# Antibody Fv variants against RteC protein

The target is the RteC protein from Sphingobacterium.

Target sequence: MNGILALQLSFDLMIYDVHKVDYDPIKEIEAFWNHYVLDTISAHILQLLSTYLNGGLGENRLLKDEEMQEFATALYRVLIAYCIANHRNIDLRKMQLSAQAEERIGKELELSRKVAEFFGRLSK

Starting Fv, with each chain numbered sequentially: VH: QVQLVQSGAEVKKPGASVKVSCKASGYDFTYNSLNWMRQAPGQGLEWMGKISPITLLPTYADKFQGRVTFTLDTSISTAYMELSRLRSDDTAVYYCARTRLIGYYYIIDYWGQGTLVTVSS VL: DVVMTQSPLSLPVTLGQPASISCRSSQSLVNLLGNSKLHWYLQKPGQSPQLLIYLASKRASGVPDRFSGSGSGTDFTLKISRVEAEDVGVYYCMQSLTNPDTFGQGTKLEIK

Here is the predicted structure of the unmutated complex.
Amino acid sequence: MNGILALQLSFDLMIYDVHKVDYDPIKEIEAFWNHYVLDTISAHILQLLSTYLNGGLGENRLLKDEEMQEFATALYRVLIAYCIANHRNIDLRKMQLSAQAEERIGKELELSRKVAEFFGRLSK
Amino acid sequence: QVQLVQSGAEVKKPGASVKVSCKASGYDFTYNSLNWMRQAPGQGLEWMGKISPITLLPTYADKFQGRVTFTLDTSISTAYMELSRLRSDDTAVYYCARTRLIGYYYIIDYWGQGTLVTVSS
Amino acid sequence: DVVMTQSPLSLPVTLGQPASISCRSSQSLVNLLGNSKLHWYLQKPGQSPQLLIYLASKRASGVPDRFSGSGSGTDFTLKISRVEAEDVGVYYCMQSLTNPDTFGQGTKLEIK
Repeated sequence: MNGILALQLSFDLMIYDVHKVDYDPIKEIEAFWNHYVLDTISAHILQLLSTYLNGGLGENRLLKDEEMQEFATALYRVLIAYCIANHRNIDLRKMQLSAQAEERIGKELELSRKVAEFFGRLSK
Repeated sequence: QVQLVQSGAEVKKPGASVKVSCKASGYDFTYNSLNWMRQAPGQGLEWMGKISPITLLPTYADKFQGRVTFTLDTSISTAYMELSRLRSDDTAVYYCARTRLIGYYYIIDYWGQGTLVTVSS
Repeated sequence: DVVMTQSPLSLPVTLGQPASISCRSSQSLVNLLGNSKLHWYLQKPGQSPQLLIYLASKRASGVPDRFSGSGSGTDFTLKISRVEAEDVGVYYCMQSLTNPDTFGQGTKLEIK
């Protein structure tokens, strides 16, 4: 329970950080996608939902509590960054991901394209 | 390339405190947790805990709770471990190590060179 | 705390021969997705540990394919198909399913 209150305070303070002179929403968004891919994000979100739907934490959790706290914090930081980028009319096309992140995204999009084509042929 | 460069060896008396630094380069310090481990002479490895640069919250092994403090200075990509009320059995090499997200899992994948802390009267 | 037990603790091996190291945990290390949170590290003489195998069987980047890991649940094995001189050091298994992370006692591999 005390951990929830500390996390809540941390979330409130993250919004205030946007006013720091060195806050850069493009850098926040770049850091997030350099770290996460869609497949990983979906697995972590599903664990959050499973924990909620099952009324607690099971013995065979995917992630430790502090690892889930990290994911939830990172997710909120990137949502704030997107909001600020939009409010400030910042061009997200100027974003530069690492080569590794670019490769991972490209592979995910190519796989999804092939799956969509397969189902498109089945439905005609 | 990833580097974790730790501060130099220290000699301390019982009851004192020690603060070991770990400077990171070659990766995004703000997105990868740092762990602290130690290894007593001729012994195995012992996990002391970790700190997240995303949440700024430490996690301590129960054995060290109350004696150890982890901090970060993200402006210089540096982590610190401070161990207080030192005893002779705290003599060990102390390591920092980075956790990286690989697939769905957080894996300790790179270790600093180690810092020898000797506690003797 | 999860207790990790390695066997053998000392492993003299002839160059070019296979080597096998066992690691057992006091509880199952299997997670929700069926992966075992068990990792192997090598600490060469005078060096810090380096990651060899993660999630029981996956080789870390740059690790030669003569290293392989197997096992699930509580029983794990690291195998070296053909030992080379550079493989000398202490091998540790580590679990990361629950805090604190815990290591085996180490297996010292030496060339005889």

All structures and effects on binding described here are computed predictions, not measurements.

## Trial 1: light-chain Asn99Phe

Does light-chain Asn99Phe make the starting design, our first template, bind more tightly? No, predicted binding is weaker. Asn99 lies against target Lys64 and hydrogen-bonds to both Lys64 and Glu66. A phenylalanine side chain cannot form those bonds, which may explain the loss, although the variant cannot be placed reliably on the target.

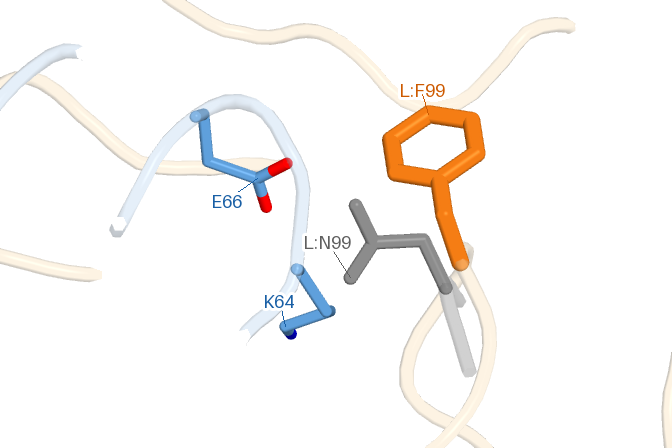
Light-chain Asn99Phe near target Lys64 and Glu66, with the old side chain gray, the new one orange and target residues blue. The close-ups each come from a single predicted structure, whose polar contacts are dashed; the text counts only contacts that most of the models share.

## Trial 2: heavy-chain Tyr105Arg/Tyr106Thr

Is there any binding benefit from heavy-chain Tyr105Arg/Tyr106Thr? None; the pair is a predicted liability. In the template, Tyr105 rests on target Leu62, and Tyr106 on target Leu63 and Glu67. The variant's position is uncertain. Taking aromatic rings away from these leucines plausibly costs hydrophobic packing, but neither change can be blamed alone.

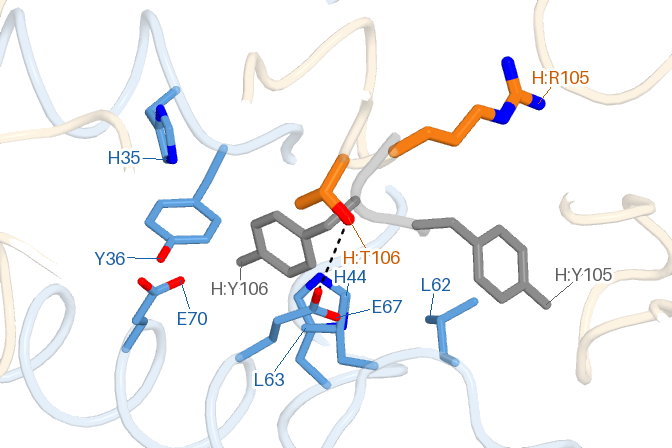
Heavy-chain Tyr105Arg/Tyr106Thr with target residues including Leu62, Leu63 and Glu67.

## Trial 3: heavy-chain Ser52His/Tyr104Leu

What is heavy-chain Ser52His/Tyr104Leu likely to do to binding? It is expected to diminish it. Ser52 hydrogen-bonds to target Glu70. Tyr104 lies along target Asp39, Thr40 and Ala43, with a hydrogen bond to Asp39 and a backbone hydrogen bond to target His44. Leucine has neither its ring nor its hydroxyl, but no dependable structure emerges, and either change could be responsible.

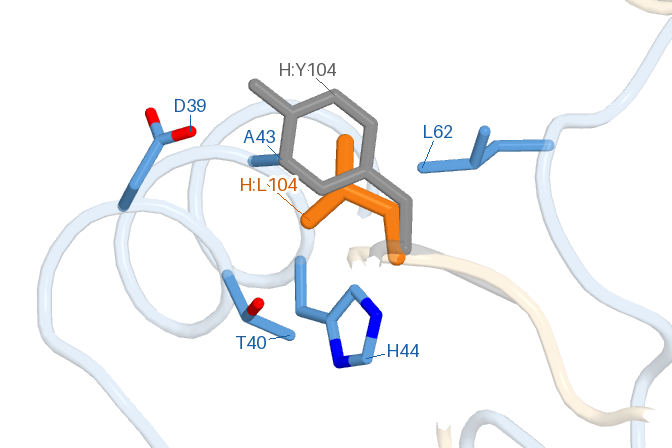
Heavy-chain Tyr104Leu, laid onto the template's pose, near target Asp39, Thr40, Ala43 and His44.

## Trial 4: heavy-chain Ser52His

Is heavy-chain Ser52His alone an improvement over the template? No, it is a predicted step backward, even with Tyr104 intact. Serine sits directly against target Glu70, so a histidine ring may be too bulky there. The model does not settle on a binding arrangement that could confirm this.

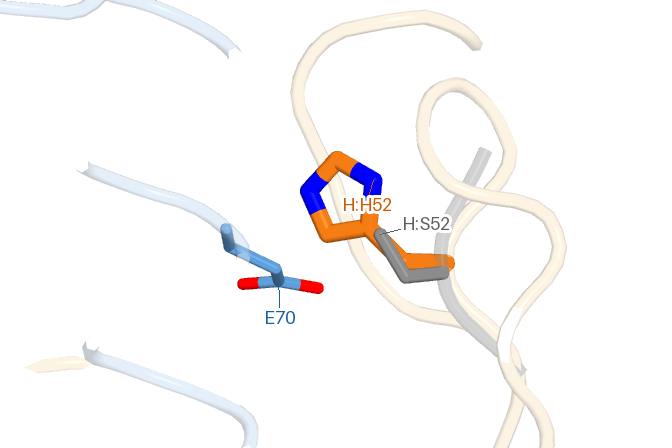
Heavy-chain Ser52His, laid onto the template's pose, beside target Glu70.

## Trial 5: heavy-chain Thr55Ser

Does the heavy-chain Thr55Ser variant bind more tightly than the template? No, computed binding is essentially unchanged. Threonine leans on target Gln69, Glu70 and Thr73, whereas serine only grazes target Ser10 and Thr73. The packing from threonine's extra methyl group seems to matter little. The template keeps Thr55.

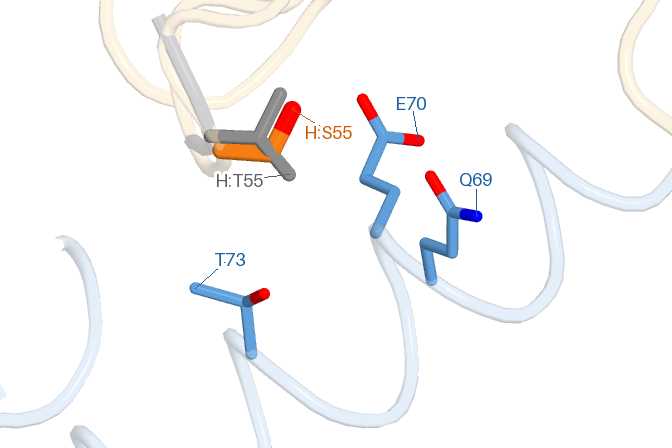
Heavy-chain Thr55Ser near target Gln69, Glu70 and Thr73.

## Trial 6: light-chain Thr98Glu/Asn99Gln

Does binding benefit from light-chain Thr98Glu/Asn99Gln? No, it is predicted to suffer. Thr98 only brushes target Lys64, while Asn99 bonds to target Lys64 and Glu66. Glutamine keeps the amide but is one carbon longer and might misalign those bonds. With paired changes and no trustworthy model of the complex, the cause stays open.

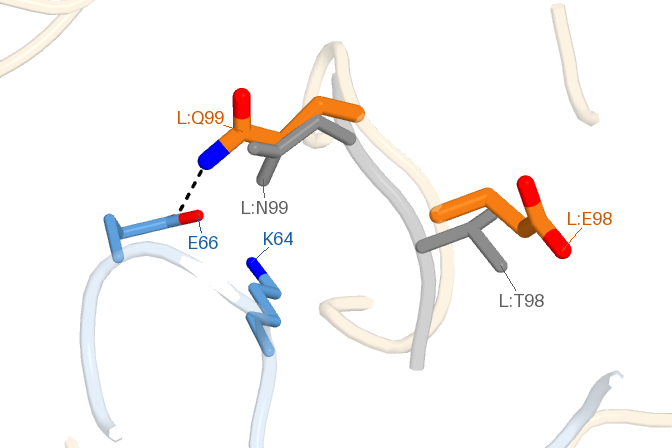
Light-chain Thr98Glu/Asn99Gln beside target Lys64 and Glu66.

## Trial 7: light-chain Leu32Val

What is light-chain Leu32Val likely to do to binding? It is expected to enhance it, and this variant becomes the template. Both residues make a backbone-to-backbone hydrogen bond with Asn60 in a target loop, but valine also nestles against target Leu62.

Elsewhere, heavy-chain Leu57 now meets target Ala6, heavy-chain Tyr106 meets target His44, and light-chain Ser96 gains a backbone hydrogen bond to target Lys64. The shorter hydrophobic side chain may let the whole Fv sit more snugly.

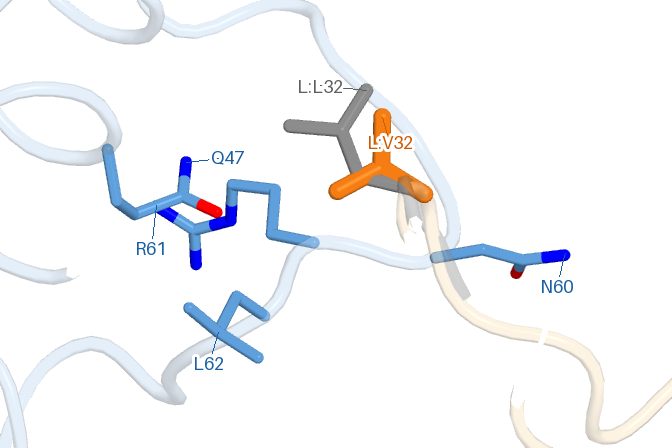
Light-chain Leu32Val near target Gln47, Asn60, Arg61 and Leu62.

## Trial 8: light-chain Asn31Asp

Is light-chain Asn31Asp an improvement over the template? Yes, it is a predicted improvement and is carried forward. Asparagine and aspartate both make only glancing contact with target Asn60, Arg61 and Leu62, so the contacts do not explain the gain. The new negative charge could be attracted to Arg61, but no salt bridge appears.

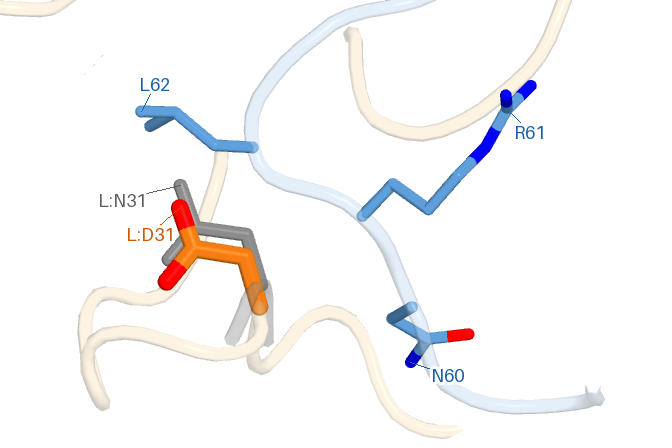
Light-chain Asn31Asp beside target Asn60, Arg61 and Leu62.

## Trial 9: light-chain Val32Trp

Does the light-chain Val32Trp variant bind more tightly than the template? No, modelled binding is weaker. Tryptophan keeps valine's backbone bond to target Asn60, adds a hydrogen bond to target Gln47, and spreads over the target's Gln47, Leu57, Arg61 and Leu62. These added contacts do not account for a loss. Since valine outranks both leucine and tryptophan, a compact side chain may fit this loop best.

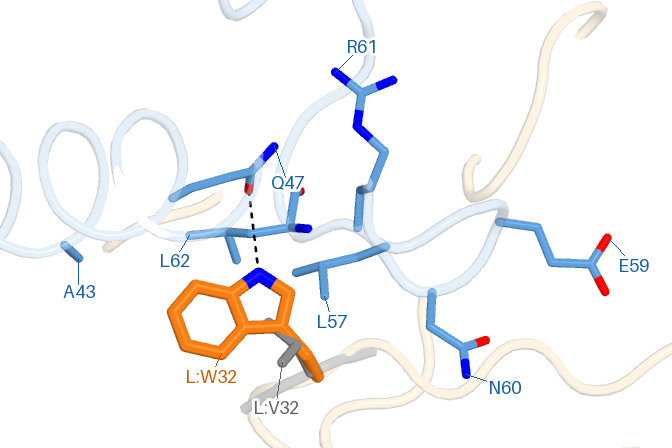
Light-chain Val32Trp with target residues including Gln47, Leu57, Asn60, Arg61 and Leu62.

## Trial 10: heavy-chain Ser33Phe

Is there any binding benefit from heavy-chain Ser33Phe? None; it is a computed liability. Serine's hydrogen bond to target Glu70 gives way to a ring pressed against target Glu66, Glu67 and Glu70. Heavy-chain Ile54 also trades target Ala74 for Arg77, and heavy-chain Leu101 loses target Thr40. Covering carboxylates with a nonpolar ring probably displaces water without replacing its hydrogen bonds.

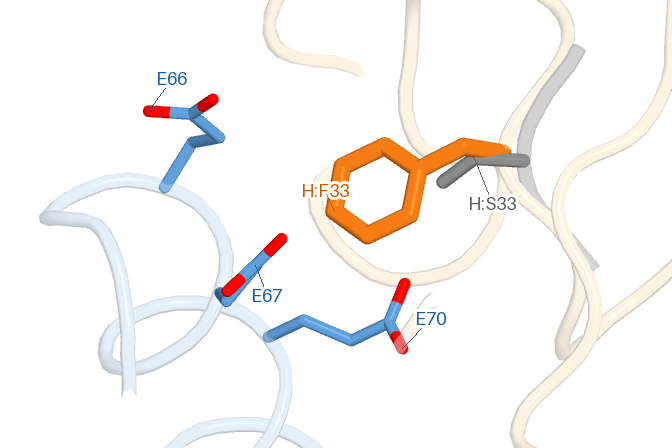
Heavy-chain Ser33Phe near target Glu66, Glu67 and Glu70.

## Trial 11: heavy-chain Thr55Tyr

What is heavy-chain Thr55Tyr likely to do to binding? It is predicted to diminish it. In this template, threonine touches target Glu70 and Thr73. Tyrosine instead reaches target Leu7, Gln69 and Glu70 and hydrogen-bonds to Gln69. The contacts show no obvious fault, but serine's tolerance here suggests that bulk is the problem.

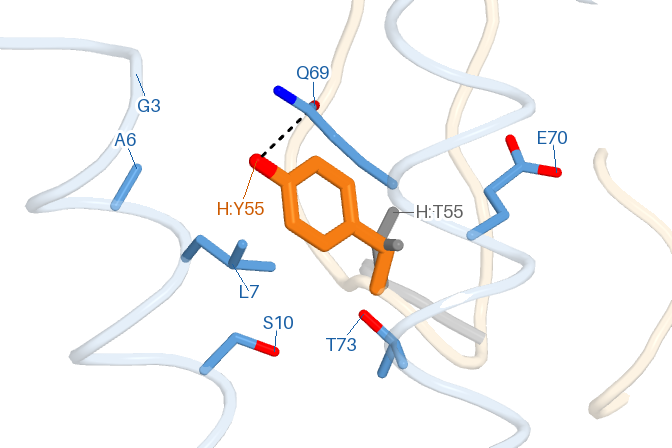
Heavy-chain Thr55Tyr with target residues including Leu7, Gln69, Glu70 and Thr73.

## Trial 12: light-chain Val30Ile/Asn99Asp

Is light-chain Val30Ile/Asn99Asp an improvement over the template? No, it is predicted to be on par and is not kept. Ile30 preserves valine's backbone hydrogen bond to target Asn60. Asp99 exchanges asparagine's hydrogen bonds for a salt bridge with target Lys64, while bringing negative charge close to target Glu66. Attraction and repulsion may cancel, though the effect of Ile30 cannot be separated out.

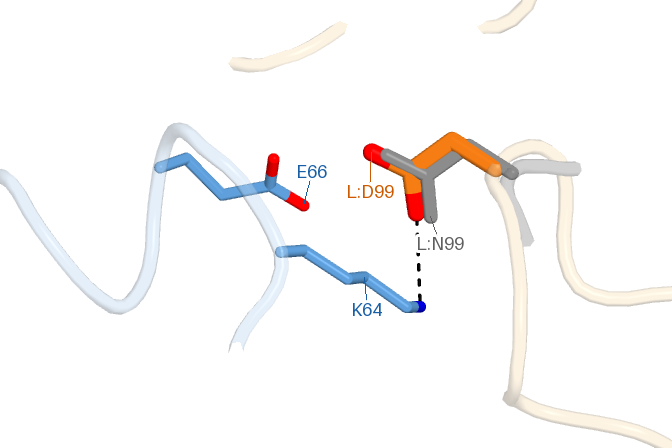
Light-chain Asn99Asp beside target Lys64 and Glu66.

## Trial 13: heavy-chain Tyr105Ile

Does the heavy-chain Tyr105Ile variant bind more tightly than the template? No, binding is expected to be weaker. Both side chains contact target Leu62. Nearby, heavy-chain Tyr106 loses its packing against target His44 and gains a hydrogen bond to target Glu70, while light-chain Asp31 settles against target Leu62. A broad ring at position 105 may cover the leucine better, or help position its heavy-chain neighbor.

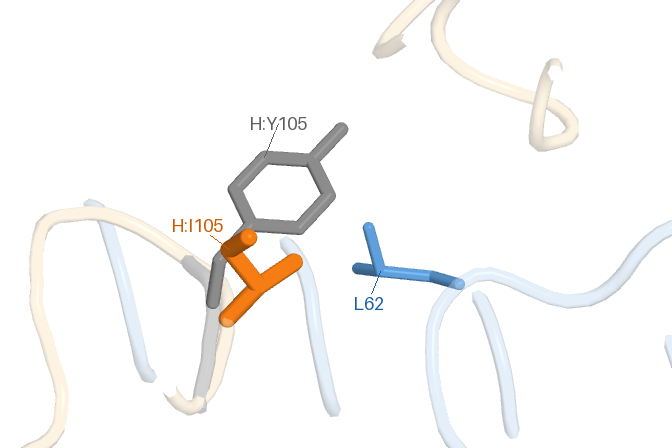
Heavy-chain Tyr105Ile beside target Leu62.

## Trial 14: light-chain Asn99Tyr

Does light-chain Asn99Tyr bring any binding benefit? No, it is modelled as a liability. Tyrosine rests against target Lys64 and Glu66 without asparagine's hydrogen bonds. Heavy-chain Lys50 also loses its salt bridge to target Glu66, though it no longer sits near the like charge of target Lys64.

New contacts from heavy-chain Tyr31 to target His35 and from heavy-chain Thr59 to target Glu66 apparently do not compensate. As with phenylalanine, a large ring seems to disturb this polar site.

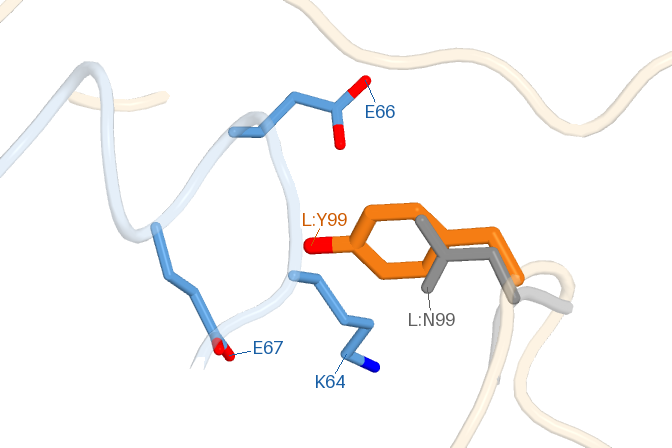
Light-chain Asn99Tyr near target Lys64, Glu66 and Glu67.

## Trial 15: heavy-chain Thr30Val/Tyr106Phe

What is heavy-chain Thr30Val/Tyr106Phe likely to do to binding? It is predicted to enhance it, and both changes are kept. Position 30 only skims target Arg77 before and after, and Phe106 retains tyrosine's packing against target His44, Leu63 and Glu67.

Heavy-chain Asp28 and Ile54 gain contacts with target His35 and Arg77, respectively. Heavy-chain Ser52 now rests against target Glu70 without its hydrogen bond, and heavy-chain Leu101 leaves target His35. The hydroxyl at position 106 appears dispensable, but neither change can be credited alone.

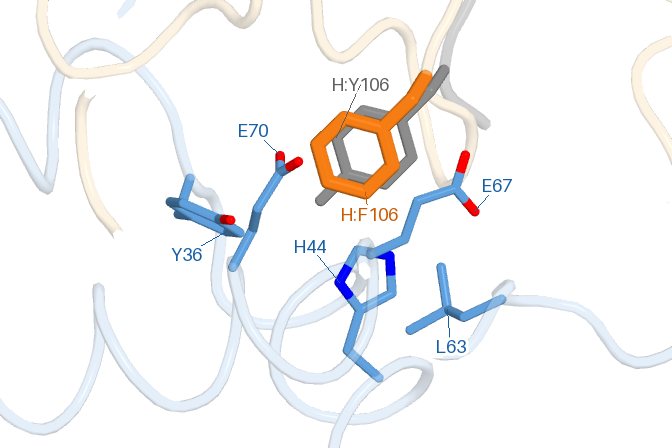
Heavy-chain Tyr106Phe with target residues including His44, Leu63 and Glu67.

## The resulting design

The best design overall combines heavy-chain Thr30Val/Tyr106Phe with light-chain Asn31Asp/Leu32Val. Its predicted binding is far better than the starting design's, and its interface is modelled with moderate confidence.

Its sequence: VH: QVQLVQSGAEVKKPGASVKVSCKASGYDFVYNSLNWMRQAPGQGLEWMGKISPITLLPTYADKFQGRVTFTLDTSISTAYMELSRLRSDDTAVYYCARTRLIGYYFIIDYWGQGTLVTVSS VL: DVVMTQSPLSLPVTLGQPASISCRSSQSLVDVLGNSKLHWYLQKPGQSPQLLIYLASKRASGVPDRFSGSGSGTDFTLKISRVEAEDVGVYYCMQSLTNPDTFGQGTKLEIK

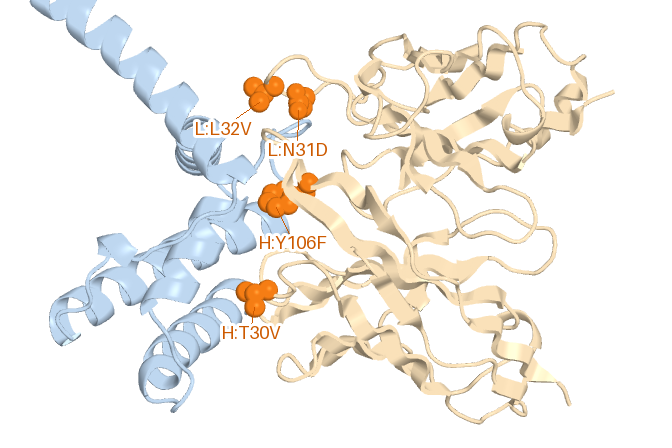
The whole final complex, with the target pale blue, the binder pale orange and side chains that differ from the start as orange spheres.

## What this target wants from a binder

The predictions favor aromatic rings at heavy-chain positions 104 to 106, facing the target's Asp39 to His44 helical stretch and its Leu62 and Leu63. Only Tyr105 is tested alone; support for Tyr104 and Phe106 comes from paired changes. Beside the target's Asn60 to Leu62 loop, they favor a compact valine at light-chain 32 and aspartate at light-chain 31.

Around target Lys64, Glu66, Glu67 and Glu70, they favor short polar side chains: serine at heavy-chain 33 and 52, and asparagine, or possibly aspartate, at light-chain 99. Threonine or serine serves at heavy-chain 55. Salt bridges from heavy-chain Lys50 and light-chain Asp101, and packing from heavy-chain Tyr31 and Ile54, also support the modelled interface but are untested.

The main thing to avoid is a ring in place of a small side chain at heavy-chain 33, 52 or 55, or light-chain 32 or 99. Each such change tried weakens predicted binding, even when it adds contacts.